# Designing an antibody against a lipoyl-binding domain

The target is the lipoyl-binding domain of the dihydrolipoyllysine-residue succinyltransferase component of the 2-oxoglutarate dehydrogenase complex from Haemophilus influenzae.

Target sequence: AIEILVPDLPESVADATVATWHKKLGDTVKRDEVIVEIETDKVVLEVPALSDGVLAEVVQAEGETVVSKQLLGKIS

Starting antibody Fv, with the heavy chain (HC) and light chain (LC) each numbered sequentially: VH: EVQLQQSGAELVRPGALVKLSCKASGFSITSKAVHWVKQRPEQGLELIGWINAKTGETIYDPKFQDKASITADTSSNTAYLQLSSLTSEDTAVYYCARSSLAAFDYWGQGTTLTVSS VL: DIKMTQSPSSMSASLGESVTITCKASRDISKNISWYQQKPWKSPKTLIYYADNLGDGVPSRFSGSGSGQDYSLTISSLESDDTATYYCLQNYSLPRTFGSGTKLELK

Predicted structure:
């Protein structure tokens, strides 16, 4: 499975919030397609798929807070 | 200063319905979600669920799906936990907690609910 | 459901000693674990987030470690103020599940 990770957040930002999952569990995804957006107090970061596949796990739901490099979900 | 102020203790009869409140200050409940947690001495801590106050979507632990109803009022920056069909198993301390840093960084003081016939 | 097996359930230790509390998850949780301290009659307080990051204002004598299924909280140089119950929480999948707690008492 391919991991969907929170990107490194800017040095001044301690966490982010999962703003929007653009895909649901079981949806087909394409490489480079934005799957989830996370929001900091400064910016919204788009998180793309690293591969084609199926969104097999959603680990952190919308509204949850997350930190750099944290697992958000998995593509199979 | 971040604070979560919970409503006062409740003494209620079996079969009743109760609505507990958790007023946030120092942050918006639309920016950091508020979760509800139940604690009984012998059962430890159990997550009940939370609400995404921006969208109104709720997430519940399956064991609380038919027991709890979580709502929020963004204008008063307050989250609510409604518990229905109360039994002695619902006797517990209920906490609200702010999601931050992939954990819970601030907790309310807790609300003691006693269900007594 | 992911089961978090926390051990020991209780322990006693002397001032200045180091202790380690463990949580074993029933599956790989990829460091999606946090640790909490609850003193008698008080709300829980976050100690460690995302397995090994120290919470704000938490003394550096607290540390977290682990990966995969196996995680630990270590408290070095115990102080009397450390008398509390400690809990782990996995936030990898729903339902989110807590460990059963470890009651730490100072001799």
């Amino acid at each position: 499975a391919i991991e969907i990770l929170v990107p490194d957040l800017p040095e001044s930002v301690a966490d982010a919030t999962v703003a929007t999952w653009h895909k649901k569990l079981g949806d087909t995804v394409k490489r480079d397609e934005v799957i989830v957006e996370i929001e900091t107090d400064k910016v919204v970061l788009e998180v793309p798929a690293l591969s084609d596949g199926v969104l097999a796990e959603v680990v952190q739901a919308e509204g949850e807070t997350v930190v750099s490099k944290q697992l958000l979900g998995k593509i199979s | 200063e971040v604070q979560l102020q919970q409503s006062g203790a409740e003494l209620v009869r079996p079969g009743a319905l109760v609505k507990l409140s958790c007023k946030a200050s120092g942050f918006s409940i639309t920016s950091k979600a508020v979760h509800w947690v139940k604690q009984r001495p012998e059962q430890g801590l159990e997550l009940i669920g939370w609400i995404n106050a921006k969208t109104g979507e709720t997430i519940y632990d399956p064991k609380f799906q038919d027991k709890a109803s979580i709502t929020a009022d963004t204008s008063s920056n307050t989250a609510y936990l409604q518990l229905s069909s109360l039994t002695s198993e619902d006797t517990a301390v209920y906490y609200c907690a702010r999601s931050s840093l992939a954990a819970f960084d601030y907790w309310g003081q807790g609300t003691t609910l006693t269900v007594s016939s | 459901d992911i089961k978090m097996t926390q051990s020991p359930s209780s322990m006693s230790a002397s001032l200045g000693e180091s202790v380690t509390i463990t949580c074993k998850a029933s599956r790989d949780i990829s460091k999606n674990i946090s640790w909490y301290q609850q003193k008698p009659w008080k709300s829980p307080k976050t100690l460690i987030y995302y397995a090994d990051n120290l919470g704000d204002g938490v003394p550096s004598r607290f540390s977290g470690s682990g990966s995969g299924q196996d995680y630990s909280l270590t408290i070095s140089s115990l102080e009397s103020d450390d008398t509390a119950t400690y809990y782990c929480l996995q936030n990898y999948s729903l339902p989110r599940t807590f460990g059963s707690g470890t009651k730490l008492e100072l001799k």

Every structure and outcome here is a model's prediction, and none has been tested in the lab.

## CDR-H1 and the light chain

Is HC K32G expected to raise or lower affinity? It is expected to lower it. In the starting design, which is our first baseline, this CDR-H1 lysine forms a salt bridge with the target's D15. Glycine has no side chain to pair with an acid, and it makes the backbone more flexible. Either change could matter, but the model cannot place the variant on the target with confidence, so the cause stays uncertain. The lysine is kept.

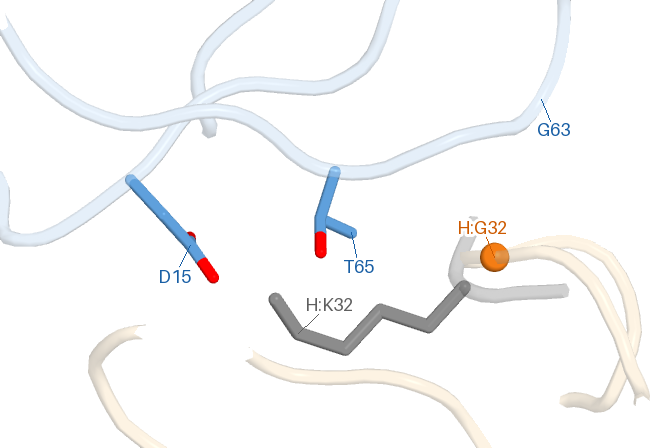
HC K32G, laid onto the earlier design's pose near the target's D15, G63 and T65, with the old side chain in gray, the new one in orange and target residues in blue. Dashes in these pictures mark polar contacts in a single prediction; the text follows the consensus of the predictions, so the two can differ.

Would an LC N91S variant bind better or worse than the baseline? Worse, according to the prediction. LC N91, in CDR-L3, makes a backbone hydrogen bond to the target's Q60. Serine has the same backbone and could in principle keep that bond, so the original contact does not explain the drop, and the variant has no reliable pose to inspect. The substitution is set aside.

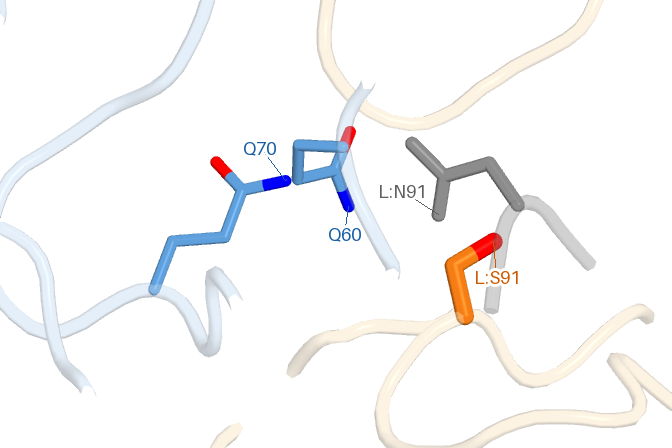
LC N91S beside the target's Q60 and Q70.

How would you describe the predicted impact of LC P95S on binding? Negative, most likely. This CDR-L3 proline has no steady contact with the target, and the serine variant does not settle into a clear binding mode. Proline restricts the backbone, so an indirect effect on the loop's shape is possible in this design, though the contacts offer no evidence for it. The baseline is unchanged.

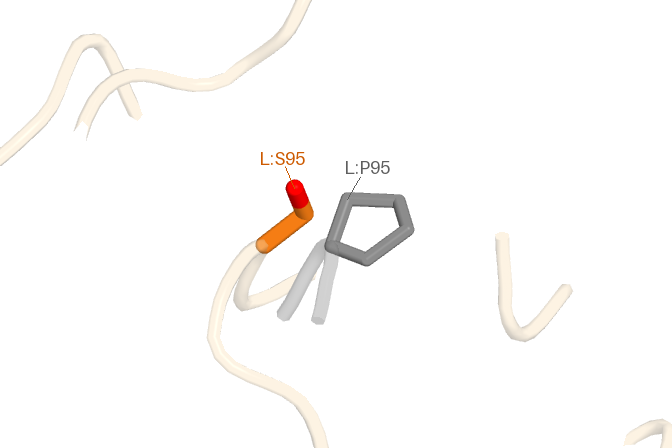
LC P95S, with no target residue close enough to be drawn.

Is LC Y49K predicted to be a stronger binder than the baseline? No, weaker. LC Y49 is a framework residue that rests against the target's V67. An aromatic ring is a good cover for a valine, while lysine is narrow, flexible and charged at its tip. The variant's position on the target is uncertain, but poorer nonpolar packing is a reasonable guess at the cause. The tyrosine stays.

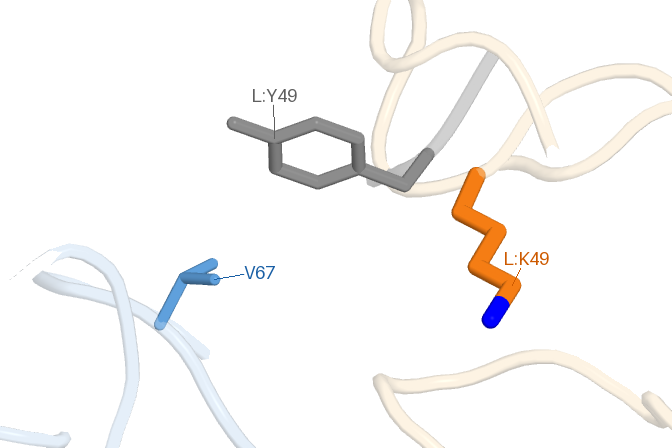
LC Y49K next to the target's V67.

## CDR-H3 and the neighboring loops

Which way does the predicted affinity move with HC S99I? Downward. This CDR-H3 serine hydrogen-bonds to the target's T65. Isoleucine removes the hydroxyl and brings a bulky, branched hydrocarbon into a polar spot. No dependable complex emerges, and a plausible reading is that the site suits a small, neutral polar side chain. The serine is retained.

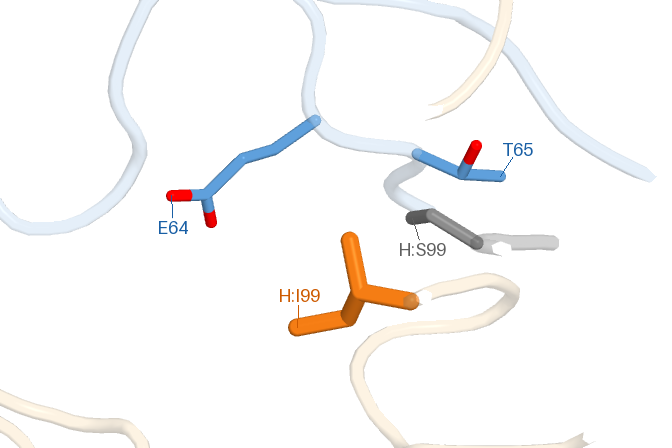
HC S99I beside the target's E64 and T65.

Is HC K32G/A33N/L101I a good idea or a bad one for binding? A bad one, as modelled: binding drops. In the baseline, HC K32 pairs with the target's D15, and HC A33 only grazes the target's G63. HC L101, in CDR-H3, lies against the target's A14, D15 and V67 and makes a backbone hydrogen bond to D15.

The variant's pose is too uncertain to show what replaces these contacts. HC K32G is unfavorable by itself and may account for the loss, so this result says little about the other two substitutions. The starting design remains the baseline.

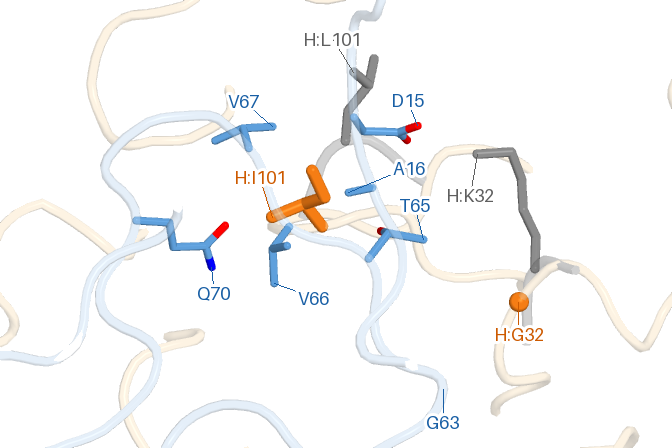
HC L101I and K32G, laid onto the earlier design's pose, with target residues including D15, G63, T65 and V67.

Is LC Y92K expected to enhance affinity or reduce it? Reduce it, in the model. This CDR-L3 tyrosine hydrogen-bonds to the target's E57 and K74 and packs against its V59 and L71. A lysine might pair with the target's E57, but it would also bring a positive charge toward the target's K74 and the nonpolar residues alongside. That mismatch is only an inference, since the variant cannot be docked convincingly. The tyrosine is kept.

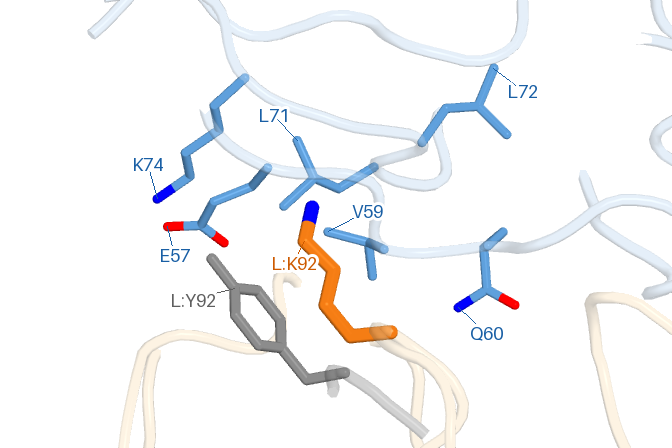
LC Y92K, laid onto the earlier design's pose, with target residues including E57, V59, L71 and K74.

Would HC A33N/S100G/L101I bind better or worse than the baseline? Better; predicted binding improves. Where alanine only brushed the target's G63, HC N33 packs against the target's G63 and E64 and hydrogen-bonds to both E64 and the backbone of E62. An amide suits this stretch because it can donate hydrogen bonds without adding negative charge.

CDR-H3 gives up some contacts. HC S100 has hydrogen bonds to the target's D15 and, through the backbone, T65, whereas glycine only skims T65. HC I101 packs on the target's D15 and T65, without leucine's contacts to A14 and V67 or its backbone bond to D15.

Elsewhere, HC H35 and HC S99 gain hydrogen bonds to the target's E64, and HC A102 gains a backbone-to-backbone bond with the target's T65. The HC S31 bond to the target's T17, the HC K32 salt bridge and the HC W50 packing on the target's E64 all disappear. The heavy chain seems to trade its hold around D15 for polar contacts around E64. No single substitution can take the credit, and all three go into the new baseline.

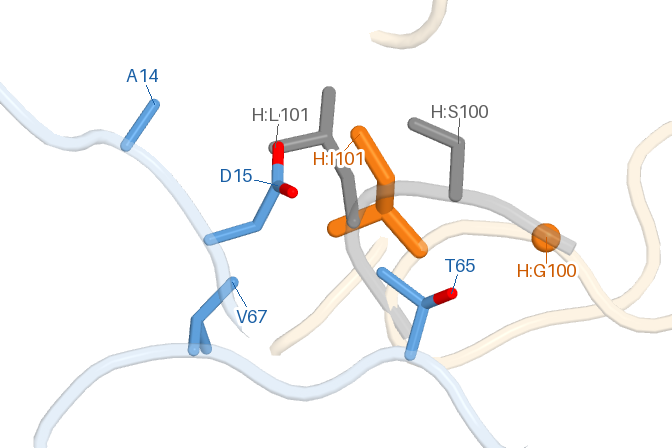
HC L101I and S100G with the target's A14, D15, T65 and V67.

## Around CDR-L3

What is the predicted impact of HC N33V with LC N91G/Y92L? Strongly negative, most likely. In the current baseline, HC N33 bonds to the target's E62 backbone and E64, and LC N91 bonds to the target's Q60. LC Y92 now hydrogen-bonds to the target's E3 and lies against its E3, L71 and K74.

None of the three replacements has a side chain that can hydrogen-bond, and the model finds no trustworthy pose. Stripping polar groups from both chains probably costs too much, although the blame cannot be divided among them. None is carried forward.

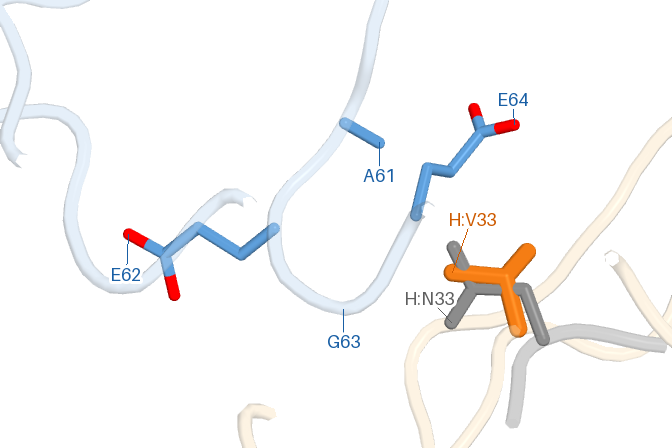
HC N33V beside the target's A61, E62, G63 and E64.

Is LC N91K predicted to be a stronger binder than the baseline? Yes, much stronger. The asparagine's hydrogen bond to the target's Q60 gives way to a salt bridge with the target's E64. Lysine has both the reach and the positive charge to engage that glutamate, which probably explains much of the gain.

The surroundings adjust too. LC N32 picks up a bond to the target's Q60, LC R27 forms a salt bridge with the target's E57, and HC I101 shifts its packing from the target's D15 to V67. The target's E64 loses its hydrogen bond from HC H35 and its packing with HC N33. This variant becomes the baseline.

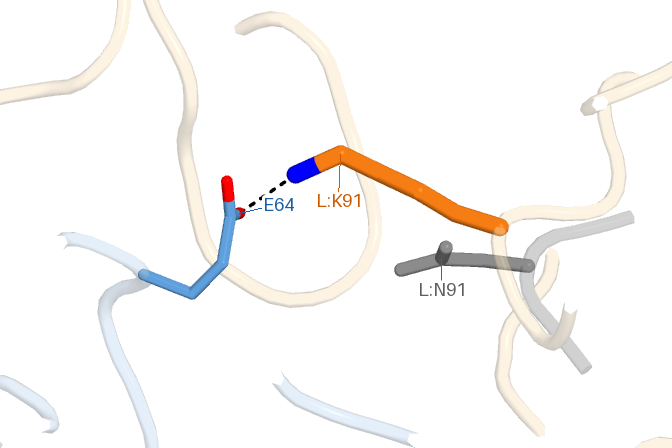
LC N91K and the target's E64, with the old binder laid onto the new pose.

Which direction does the computed affinity take with LC K91S? It goes down. The salt bridge to the target's E64 is gone, and serine makes only glancing contact with the target's V59, Q60 and L71. The neighboring changes also reverse: HC H35 and HC N33 recover their contacts with the target's E64, HC I101 returns from V67 to D15, and the new LC R27 and LC N32 interactions vanish.

Serine has now fallen short of both asparagine and lysine here, which suggests that the position rewards a longer polar side chain, especially a positive one. The lysine stays.

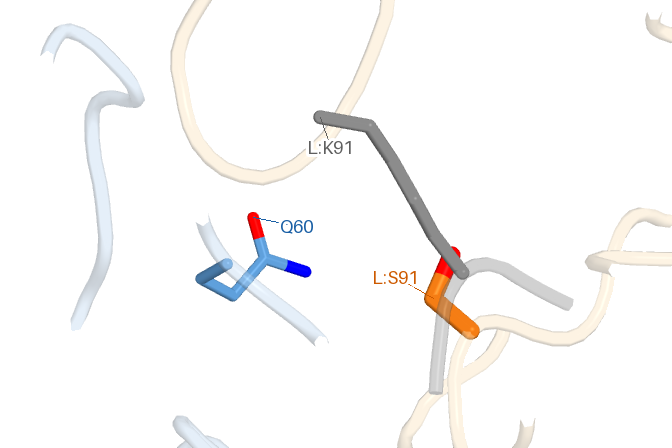
LC K91S and the target's Q60, with the old binder laid onto the new pose.

## The heavy chain loops and CDR-L3

Is HC S31R/N52D/A102V a good or bad idea for binding? A bad one; predicted binding drops sharply. HC S31 only brushes the target's T17 and G63, while the arginine reaches a salt bridge with the target's E39. Position 102 has only a faint contact with the target's Q70 as either alanine or valine. In CDR-H2, HC N52 hydrogen-bonds to the backbone of the target's E62, and aspartate replaces that bond with a negative charge close to the same glutamate.

HC N33 also loses its bond to the target's E64. Like-charge pairings between HC E57 and the target's E62, and between LC R27 and the target's K74, go away, but neither that nor the new salt bridge rescues the variant. The aspartate is the likeliest culprit, though it is not tested alone. The baseline holds.

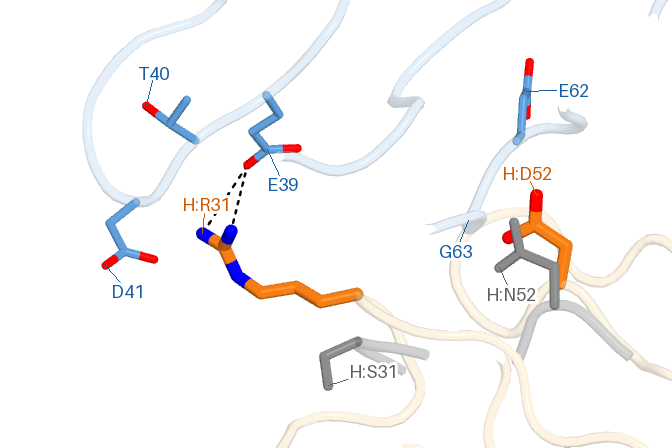
HC S31R and N52D with the target's E39, T40, D41, E62 and G63.

On the current baseline, is LC P95S expected to raise or lower affinity? It is expected to raise it substantially. Neither proline nor serine makes a steady contact with the target. The differences appear in the other chain, where HC W50 now packs against the target's A61 and HC E57 is no longer close to the like-charged E62 of the target.

These changes do not fully explain so large a gain. Serine may let CDR-L3, which sits against the heavy chain, adjust in a way that suits the remodelled interface. The same substitution is unfavorable in the starting design, so its effect evidently depends on the surrounding sequence. It joins the baseline.

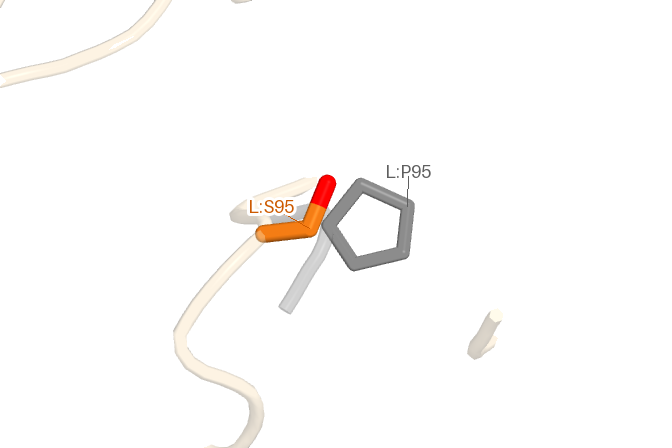
LC P95S, with no target residue near enough to appear.

Would LC Y92Q bind better or worse than the baseline? Neither; the prediction is about the same. Here tyrosine hydrogen-bonds to the target's E57 and packs on its E57, V59 and L71. Glutamine keeps the hydrogen bond and the V59 contact but gives up the other packing, while LC R27 is no longer close to the target's K74. A neutral polar side chain with enough reach appears sufficient in this design, even without a ring. With no clear gain, the tyrosine remains.

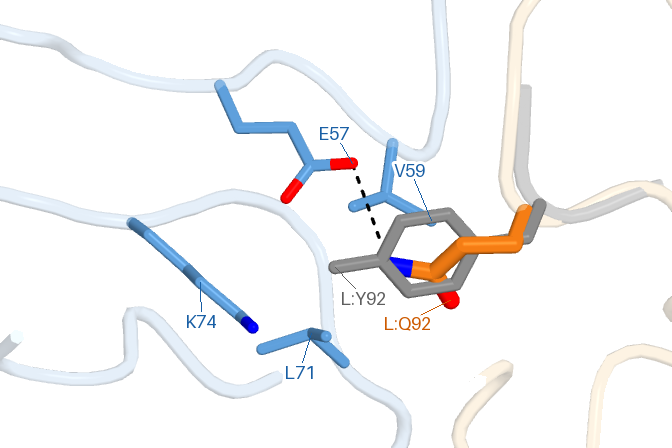
LC Y92Q with the target's E57, V59, L71 and K74.

How would you describe the modelled impact of HC S99D? Negative, most likely. In this baseline, the serine hydrogen-bonds to the target's E64. Aspartate bonds to the backbone of the target's T65 instead, and it presses a negative charge against E64. HC N33 loses its own bond to that glutamate as well. Repulsion probably outweighs the new bond, and together with the isoleucine result, this points to a small, uncharged hydrogen-bond donor at position 99. The serine is kept.

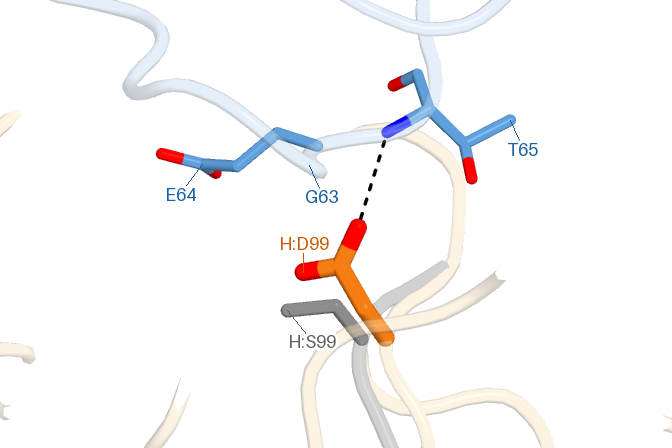
HC S99D beside the target's G63, E64 and T65.

## The interface as a whole

The best design carries HC A33N/S100G/L101I and LC N91K/P95S. It is predicted to bind far better than the starting antibody, and its interface is modelled with confidence.

Final sequence: VH: EVQLQQSGAELVRPGALVKLSCKASGFSITSKNVHWVKQRPEQGLELIGWINAKTGETIYDPKFQDKASITADTSSNTAYLQLSSLTSEDTAVYYCARSGIAAFDYWGQGTTLTVSS VL: DIKMTQSPSSMSASLGESVTITCKASRDISKNISWYQQKPWKSPKTLIYYADNLGDGVPSRFSGSGSGQDYSLTISSLESDDTATYYCLQKYSLSRTFGSGTKLELK

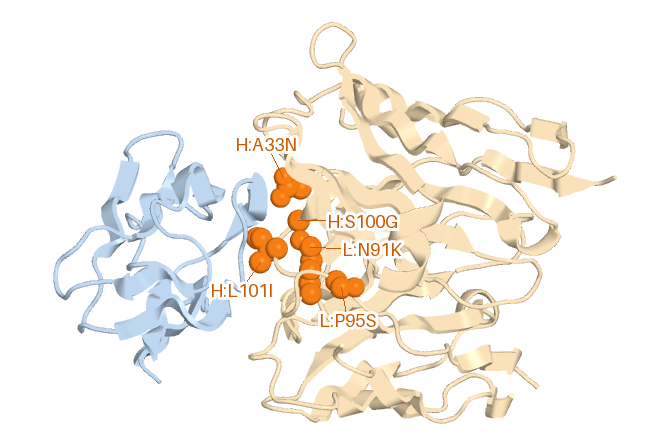
The final complex, with the target in pale blue, the binder in pale orange and the side chains that differ from the start as orange spheres.

The predictions favor a binder organized around the target's E64, with positive side chains at LC K91 and LC R96 forming salt bridges and neutral donors at HC N33 and HC S99 forming hydrogen bonds. The amides of HC N33 and HC N52 also engage the backbone of the target's E62. Farther out, LC R27 pairs with the target's E57, LC N32 bonds to its Q60 and Q70, and HC K32 bonds to its T65.

Nonpolar packing completes the site, with HC I101 and LC Y50 on the target's V67 and HC W50 on its A61. LC position 92 favors a neutral residue that can bond to the target's E57 and touch V59, and either tyrosine or glutamine serves. Serine at LC 95 is favored only in the remodelled design.

The predictions argue against adding acids near the target's E62 and E64, against bulky hydrophobic residues at HC 99 and against serine at LC 91. In the starting design, they also disfavor glycine at HC 32 and lysine at LC 49 or LC 92. Positive charge is therefore favored selectively, where it can reach an acidic partner without displacing useful packing or meeting another positive charge.